Target, the polyisoprenoid-binding protein YceI: MAGREGTYELGPENGRLLVRTGRSGLGRRAGHDLVIEATRWNAVAEVREPVEESSVEVTVDVDGLEVREGTGGVKPLTDGDRAEIKENLRKVLDVRRHPAITFASGRVAGDAIEGDLTIMGRVKPVRVRAELEGDRVRGGATVTQSRWGIKPYSAFFGALRLADDVEVEFDIRLPA

Starting binder, a 112-residue nanobody: EVQLVESGGGLVQAGGSLRLSCVASGIDISSNYMAWYRQPPGNERDWVATILRLSSVYADSVKGRFTVSRDNAKNTLYLQMNSLEPEDTATYYCWDTYNEIWGQGTLVTVSS

The predicted pose of the binder on its target:
Amino acid sequence: MAGREGTYELGPENGRLLVRTGRSGLGRRAGHDLVIEATRWNAVAEVREPVEESSVEVTVDVDGLEVREGTGGVKPLTDGDRAEIKENLRKVLDVRRHPAITFASGRVAGDAIEGDLTIMGRVKPVRVRAELEGDRVRGGATVTQSRWGIKPYSAFFGALRLADDVEVEFDIRLPA
Amino acid sequence: EVQLVESGGGLVQAGGSLRLSCVASGIDISSNYMAWYRQPPGNERDWVATILRLSSVYADSVKGRFTVSRDNAKNTLYLQMNSLEPEDTATYYCWDTYNEIWGQGTLVTVSS
């Protein structure tokens, strides 16, 4: 906190932004947990003292979302499976008309950041936990997809079905 | 109650510039996340730009040519459009993301 005040511009060179999904519905034991990485994003963070005066804004390019892993299913995901999942994400999120996801902080208190997450032009509040330890910021949020009208992904006759709640995780190192 | 009124559209030659305005009433745009969309003839609305408190975000097709800004005292959102191309021809709408309200639109025609 002390000595870290300032404005920071952050992106994938500073850390990772991940979305982890779980399995749901019939065939849950046959489905996969997915790790999706945001490979194109930026953030502007203003770190202040007291921390309550701090703020952050994040922009994620939807076409930069990449499926990294699939675990827990009866068969490993193939490259074809990952490509199909990405194409479905592009359709569900209507990437042509809504290519960016944004977050803008409102209230900051301790390790909690309350703010507005915009997906497909719809704004809904979310709560983010973020811990600053030295130059490292780690945390996450639970995002319930249906709040934005997003139908959780399902393909292959239900063999791959994802939960409505997804876990956003981040691990970011502030530059000097 | 909440109204968004766009203006500033018109006919312009390729390479030219226009500034669009969106005057808001019934809301305070300084506390809202405002956006510009455009609807090319015969197509659906496409996102153009969003203005946040600290930053602005642009569609790839307009980066470096368009700038979104606002004047909180006048409760007005702007879109400065430079280096216009025929593909920029569209009805431009401002959008209040929080209240989910569209303006009426303003037509921009870019001639070759």

The site lay across the target's β-strands and an adjoining helix and loop. Binder CDR2 residues 53 to 55 made backbone hydrogen bonds to target E57, while binder Y33 (CDR1) and T97 (CDR3) rested on other strand residues. In the binder's framework, Y37, E44, D46 and W47 met the target's R96 to A100 stretch. Numbering is sequential along each chain rather than by an antibody scheme.

All structures and outcomes here were computed, and none was tested experimentally.

## Variant 1

When S55G was introduced, the predicted verdict for binding was severe impairment. Binder S55 had hydrogen-bonded to target E57 through both backbone and side chain, and the variant could not be placed reliably. Glycine removes the hydroxyl and loosens the backbone, either of which may have mattered.

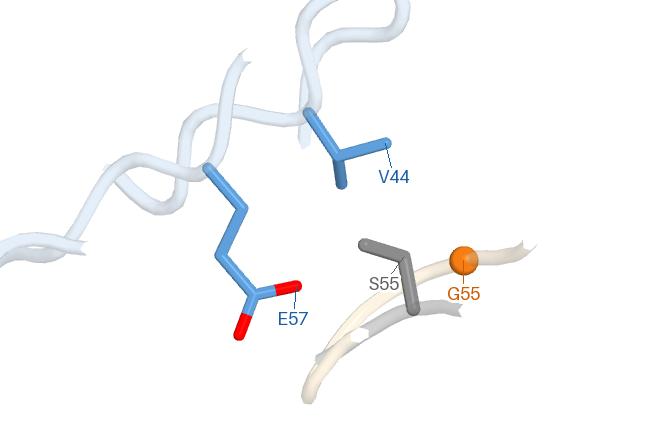
S55G beside target V44 and E57, with the old side chain in gray, the new residue in orange and target residues in blue. The close-ups each come from a single predicted structure, whose polar contacts are dashed; the description keeps to bonds found in a majority of the models.

## Variant 2

Versus the best design so far, still the starting sequence, Y33L with V57N and T97S was predicted to bind far worse. Binder Y33 had lain against target A104 and D116, binder V57 against target T59, and binder T97 against target V123. No dependable pose remained. Each mutation gave up nonpolar surface, but their effects could not be separated.

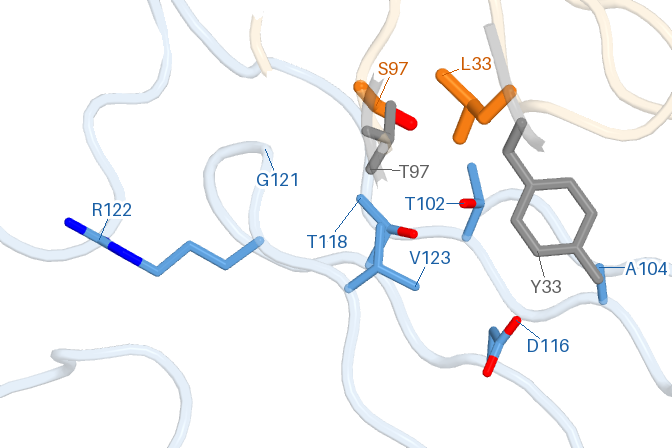
Y33L and T97S near target A104, D116, T118 and V123.

## Variant 3

With V57T applied, modelled binding was reduced, and the binder's placement became uncertain. Threonine keeps valine's shape but trades a methyl for a hydroxyl, so the contact with target T59 probably benefited from a nonpolar partner.

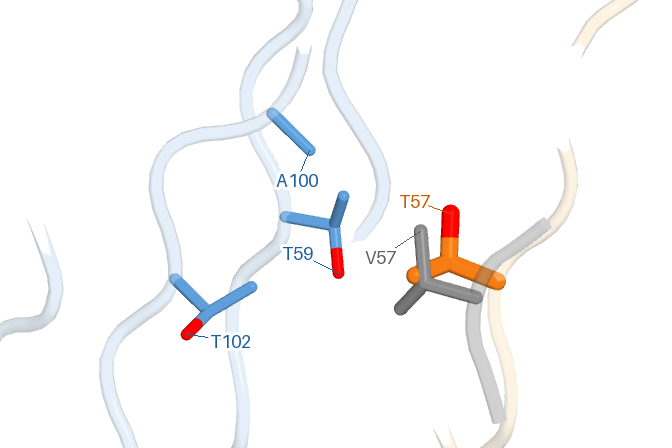
V57T beside target T59, A100 and T102.

## Variant 4

Within the binder, I29L, Y33L and V57T together decreased predicted affinity, leaving no clear pose. Binder I29 had made no lasting target contact, whereas the other two positions had packed at the interface. V57T had already been unfavorable alone, so this said little about either leucine.

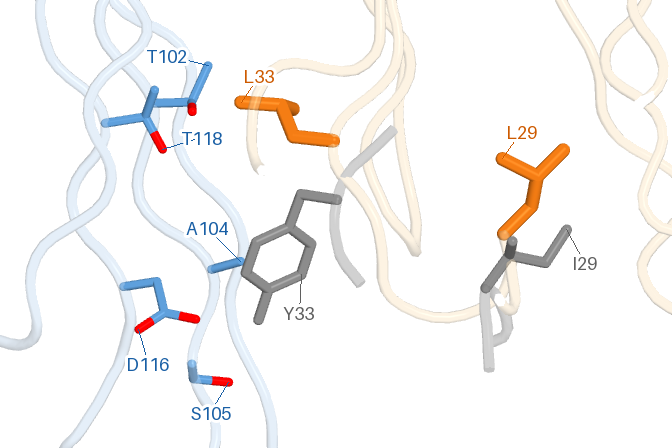
Y33L and I29L, with target T102, A104 and D116.

## Variant 5

The L52T, R53F and Y98N variant looked like a far worse binder than the best design so far, with no trustworthy predicted complex. Binder L52 had packed against target E57 and T102, binder R53 had made a backbone hydrogen bond to that glutamate, and binder Y98 had only grazed target V123. Disturbing CDR2 was a plausible cause, though no mutation was isolated.

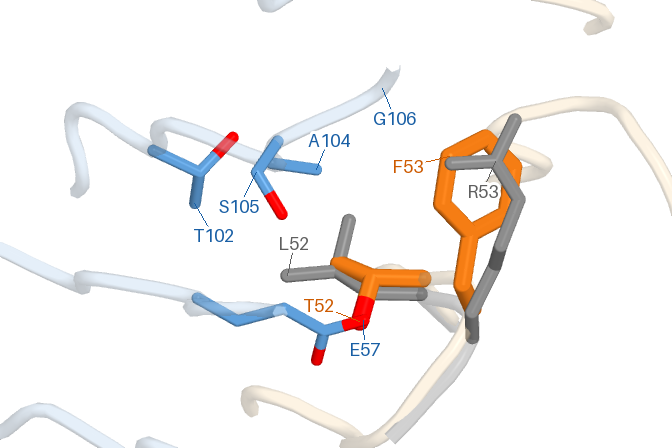
R53F and L52T laid onto the earlier design's pose, near target E57, T102 and A104.

## Variant 6

For L54N, the computed binding verdict was strongly unfavorable. Binder L54 had covered target V44, E46 and E57, and with asparagine the binder found no settled position. A short polar side chain may have been unable to supply that packing.

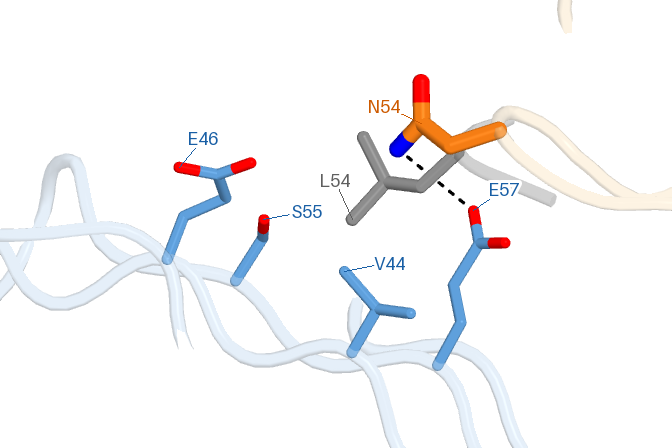
L54N beside target V44, E46, S55 and E57.

## Variant 7

When Y33L, V57I and T97D were introduced, the predicted verdict for binding was essentially no change. The pose, however, was different. Binder L33 now touched target D171, binder I57 lay against target R16, L18, V35 and R68, and binder D97 formed salt bridges with target R136 and R173. The tie therefore did not show that the original site tolerated these mutations, and they were not kept.

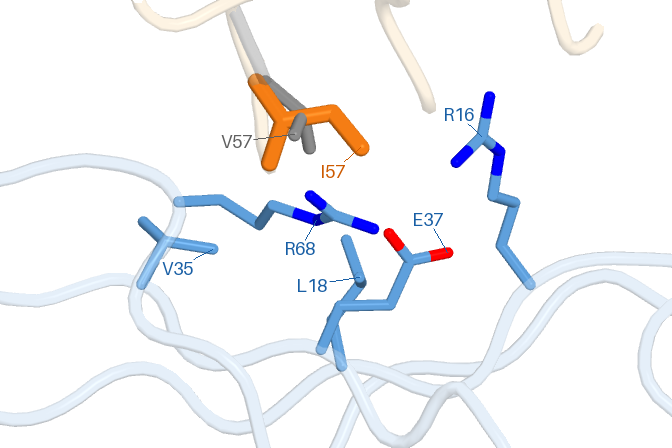
V57I with the old binder laid onto the new pose, near target R16, L18, V35 and R68.

## Variant 8

Versus the best design so far, S31R with L52G was expected to bind far worse, and it yielded no convincing pose. Binder S31 had lacked a steady contact, so stripping away the leucine that met target E57 and T102 seemed the likelier cause, although the added arginine could not be excluded.

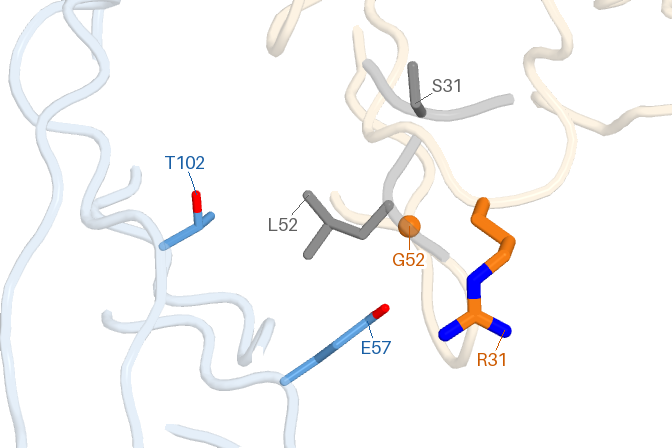
L52G and S31R, with target E57 and T102.

## Variant 9

With L52F, S55N and T97R applied, predicted binding was greatly reduced and the pose was unresolved. Two of the binder's contacts with target E57 were altered at once, and a long charged side chain replaced the threonine facing target V123. Any of these could have contributed.

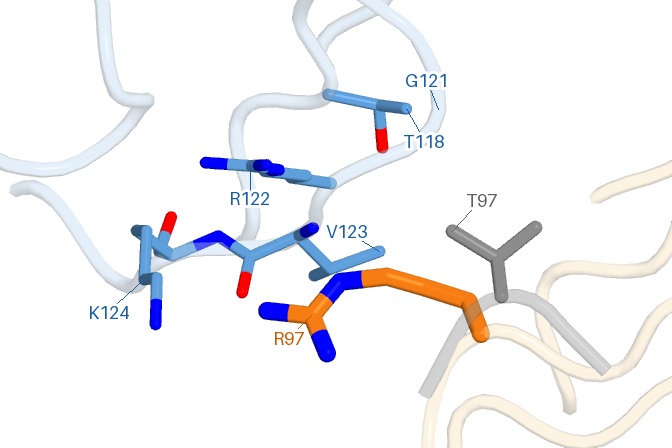
T97R laid onto the earlier design's pose, near target T118, R122 and V123.

## Variant 10

Within the binder, L52K sharply decreased computed affinity, and no reliable complex emerged. Lysine might in principle pair with target E57, but this position apparently needed leucine's branched, nonpolar packing against target E57 and T102 more than an opposite charge.

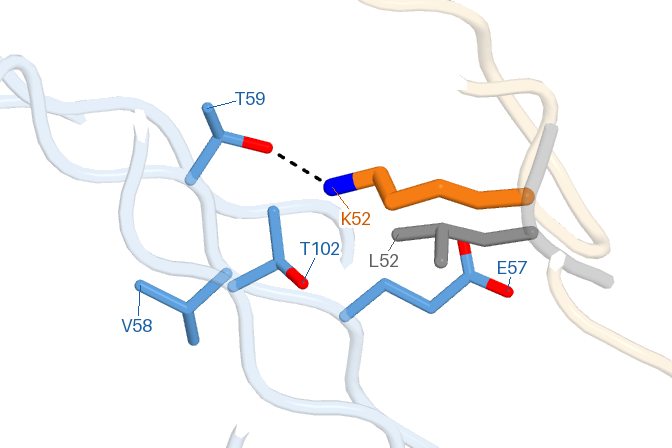
L52K beside target E57, T59 and T102.

## Variant 11

The Y33F and T97L variant looked, in prediction, like a better binder than the best design so far. Binder F33 still met target A104 and D116 and added V123, while binder L97 reached target T118 as well as V123. Target D116 also gained a salt bridge from binder R53, plus a hydrogen bond and packing from binder Y98. Fuller nonpolar cover around target V123 probably helped, though neither mutation was tested alone. Both were carried forward.

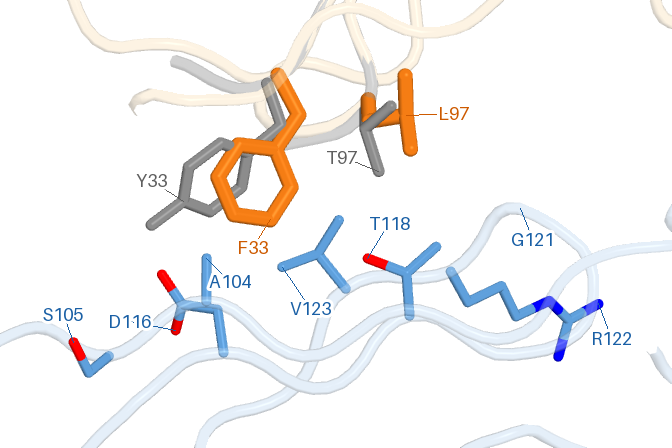
Y33F and T97L near target A104, D116, T118 and V123.

## Variant 12

For F33H, the predicted binding verdict was strongly unfavorable. Binder H33 stayed on target A104 and hydrogen-bonded to target T118, but no longer packed against target D116 or V123. Binder Y37 also lost target H98, and binder R53 lost its salt bridge. The new hydrogen bond apparently could not make up for a smaller, more polar ring.

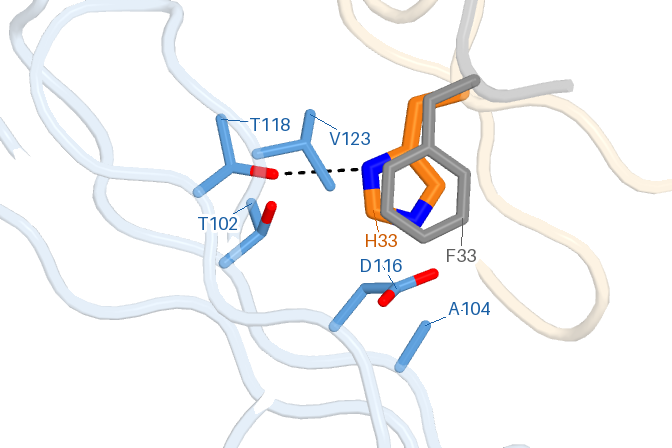
F33H beside target A104, D116, T118 and V123.

## Variant 13

When L54R was introduced, the computed verdict for binding was improvement. Binder R54 kept the packing and backbone hydrogen bond to target E57, and exchanged contact with target E46 for packing and a hydrogen bond at target S55. Elsewhere, binder Y37 bonded to the backbone of target R97, and binder L97 reached target G121. Unlike asparagine, arginine has a long aliphatic stem, which may have preserved packing while offering a polar tip. L54R was kept.

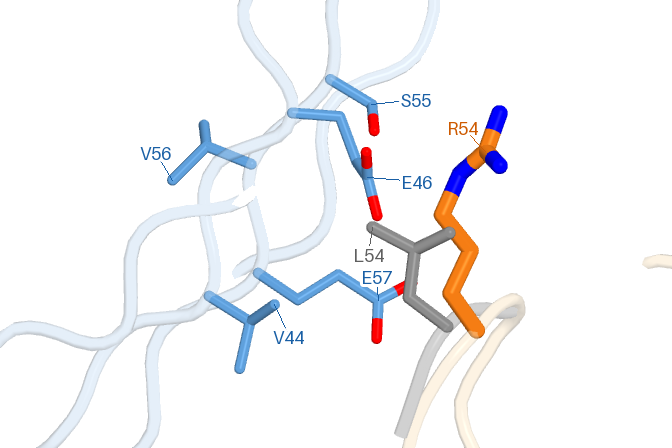
L54R beside target V44, E46, S55 and E57.

## Variant 14

Versus the best design so far, L52T with E100Q was predicted to bind far worse and could not be positioned with confidence. Binder E100 had only brushed target R122. Losing its charge may have contributed, but the result also fitted the earlier losses whenever binder L52 was removed from target E57 and T102.

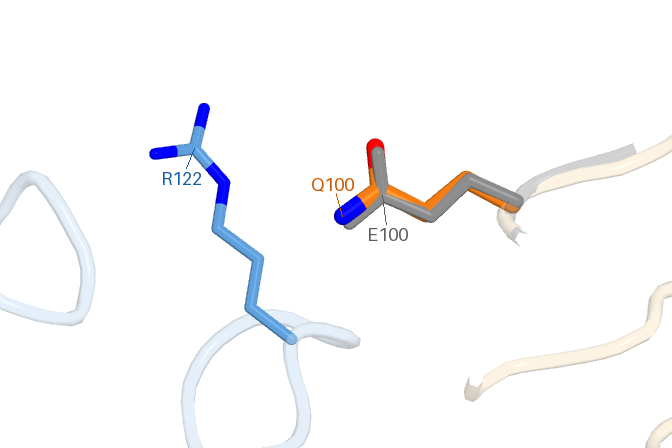
E100Q laid onto the earlier design's pose, beside target R122.

## Variant 15

With F33P, V57P and L97I applied, modelled binding was greatly reduced. Binder P33 held none of the ring's contacts, binder I97 lost target G121, and binder P57 still met target T59. Binder R54 gained a salt bridge to target E46, but binder R53 lost its bridge to target D116. Removing the aromatic ring was the likeliest cause, though it was not isolated.

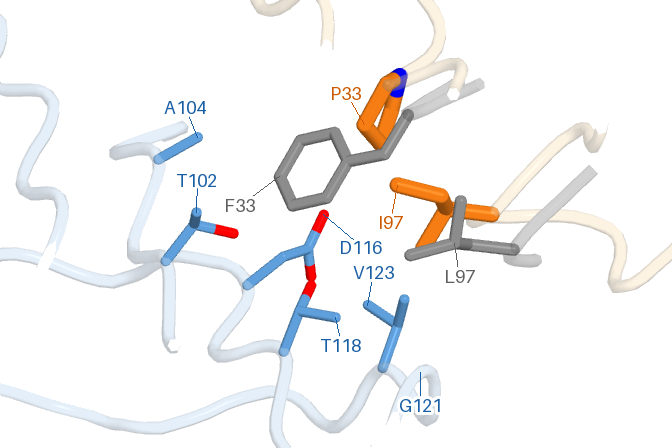
L97I and F33P near target A104, D116, T118 and V123.

## Variant 16

Within the binder, R53Q, W95L and L97H together greatly decreased predicted affinity, leaving no credible pose. Glutamine could not keep the salt bridge to target D116, and histidine put a polar ring where leucine had covered target T118, G121 and V123. Binder W95 had touched target G121 only lightly. The share of each mutation remained unknown.

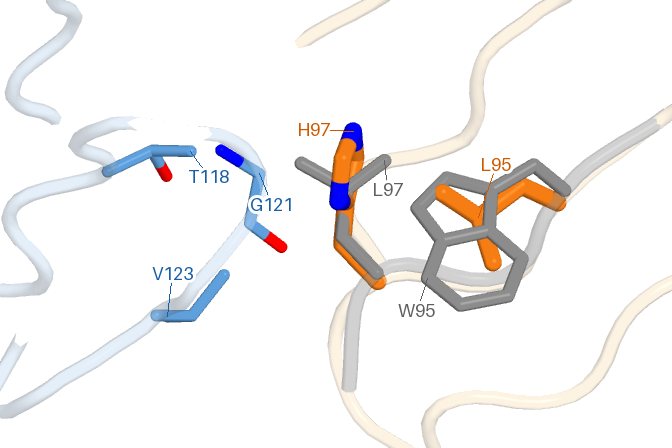
L97H and W95L near target T118, G121 and V123.

## Variant 17

The S55T, V57P and Y98H variant looked, as modelled, like a better binder than the best design so far. Binder T55 kept both hydrogen bonds to target E57 and added packing against it and target V44. Binder P57 stayed on target T59, while binder H98 retained target V123 but lost D116.

Elsewhere, binder W47 gained contact with target A100 and binder R53 bonded to the backbone of target A104, while target R97 lost a hydrogen bond from binder Y37 and a salt bridge from binder E44. Threonine's extra methyl may have helped, but the gain could be assigned only to the three mutations together. All were kept.

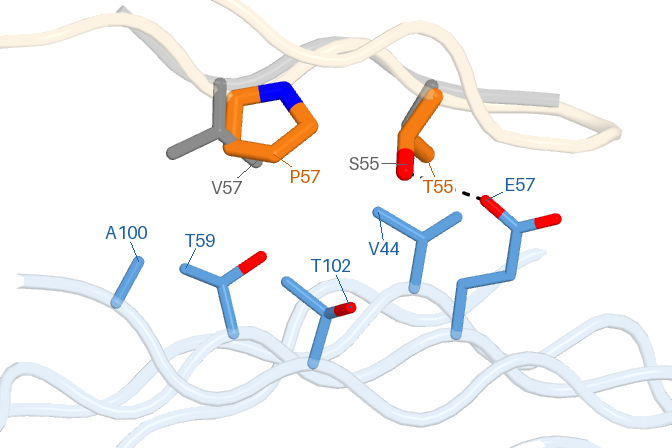
S55T and V57P near target V44, E57 and T59.

## The overall best design

Final sequence: EVQLVESGGGLVQAGGSLRLSCVASGIDISSNFMAWYRQPPGNERDWVATILRRTSPYADSVKGRFTVSRDNAKNTLYLQMNSLEPEDTATYYCWDLHNEIWGQGTLVTVSS

This design carried Y33F, L54R, S55T, V57P, T97L and Y98H, and was predicted to bind far better than the start, with a confidently modelled interface. That model also showed salt bridges from binder R54 to target E46 and from binder E100 to target R122, and a hydrogen bond from binder W95 to the backbone of target G121.

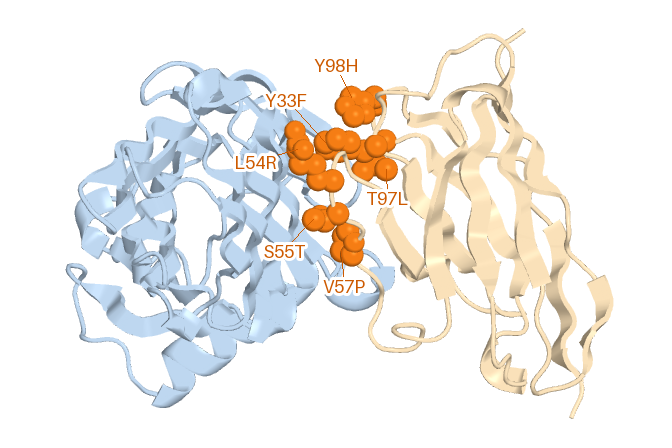
The whole final complex, with the target in pale blue, the binder in pale orange and side chains that differ from the start as orange spheres.

## What the target wanted

The predictions favored a CDR2 backbone hydrogen-bonded to target E57. Around it, they favored leucine at binder position 52, arginine at 53 facing target D116, a long side chain at 54 with arginine best, a small hydroxyl-bearing residue at 55, and nonpolar valine or proline at 57.

Over target A104, T118 and V123, they favored phenylalanine at binder position 33 paired with leucine at 97. Binder framework residues Y37 and W47 covered the target's H98 to A100 loop, although neither was varied.

The clearest binder changes to avoid were histidine at 33, lysine at 52, asparagine at 54, glycine at 55 and, less severely, threonine at 57. Every variant that replaced binder L52, alone or in combination, was predicted to bind far worse.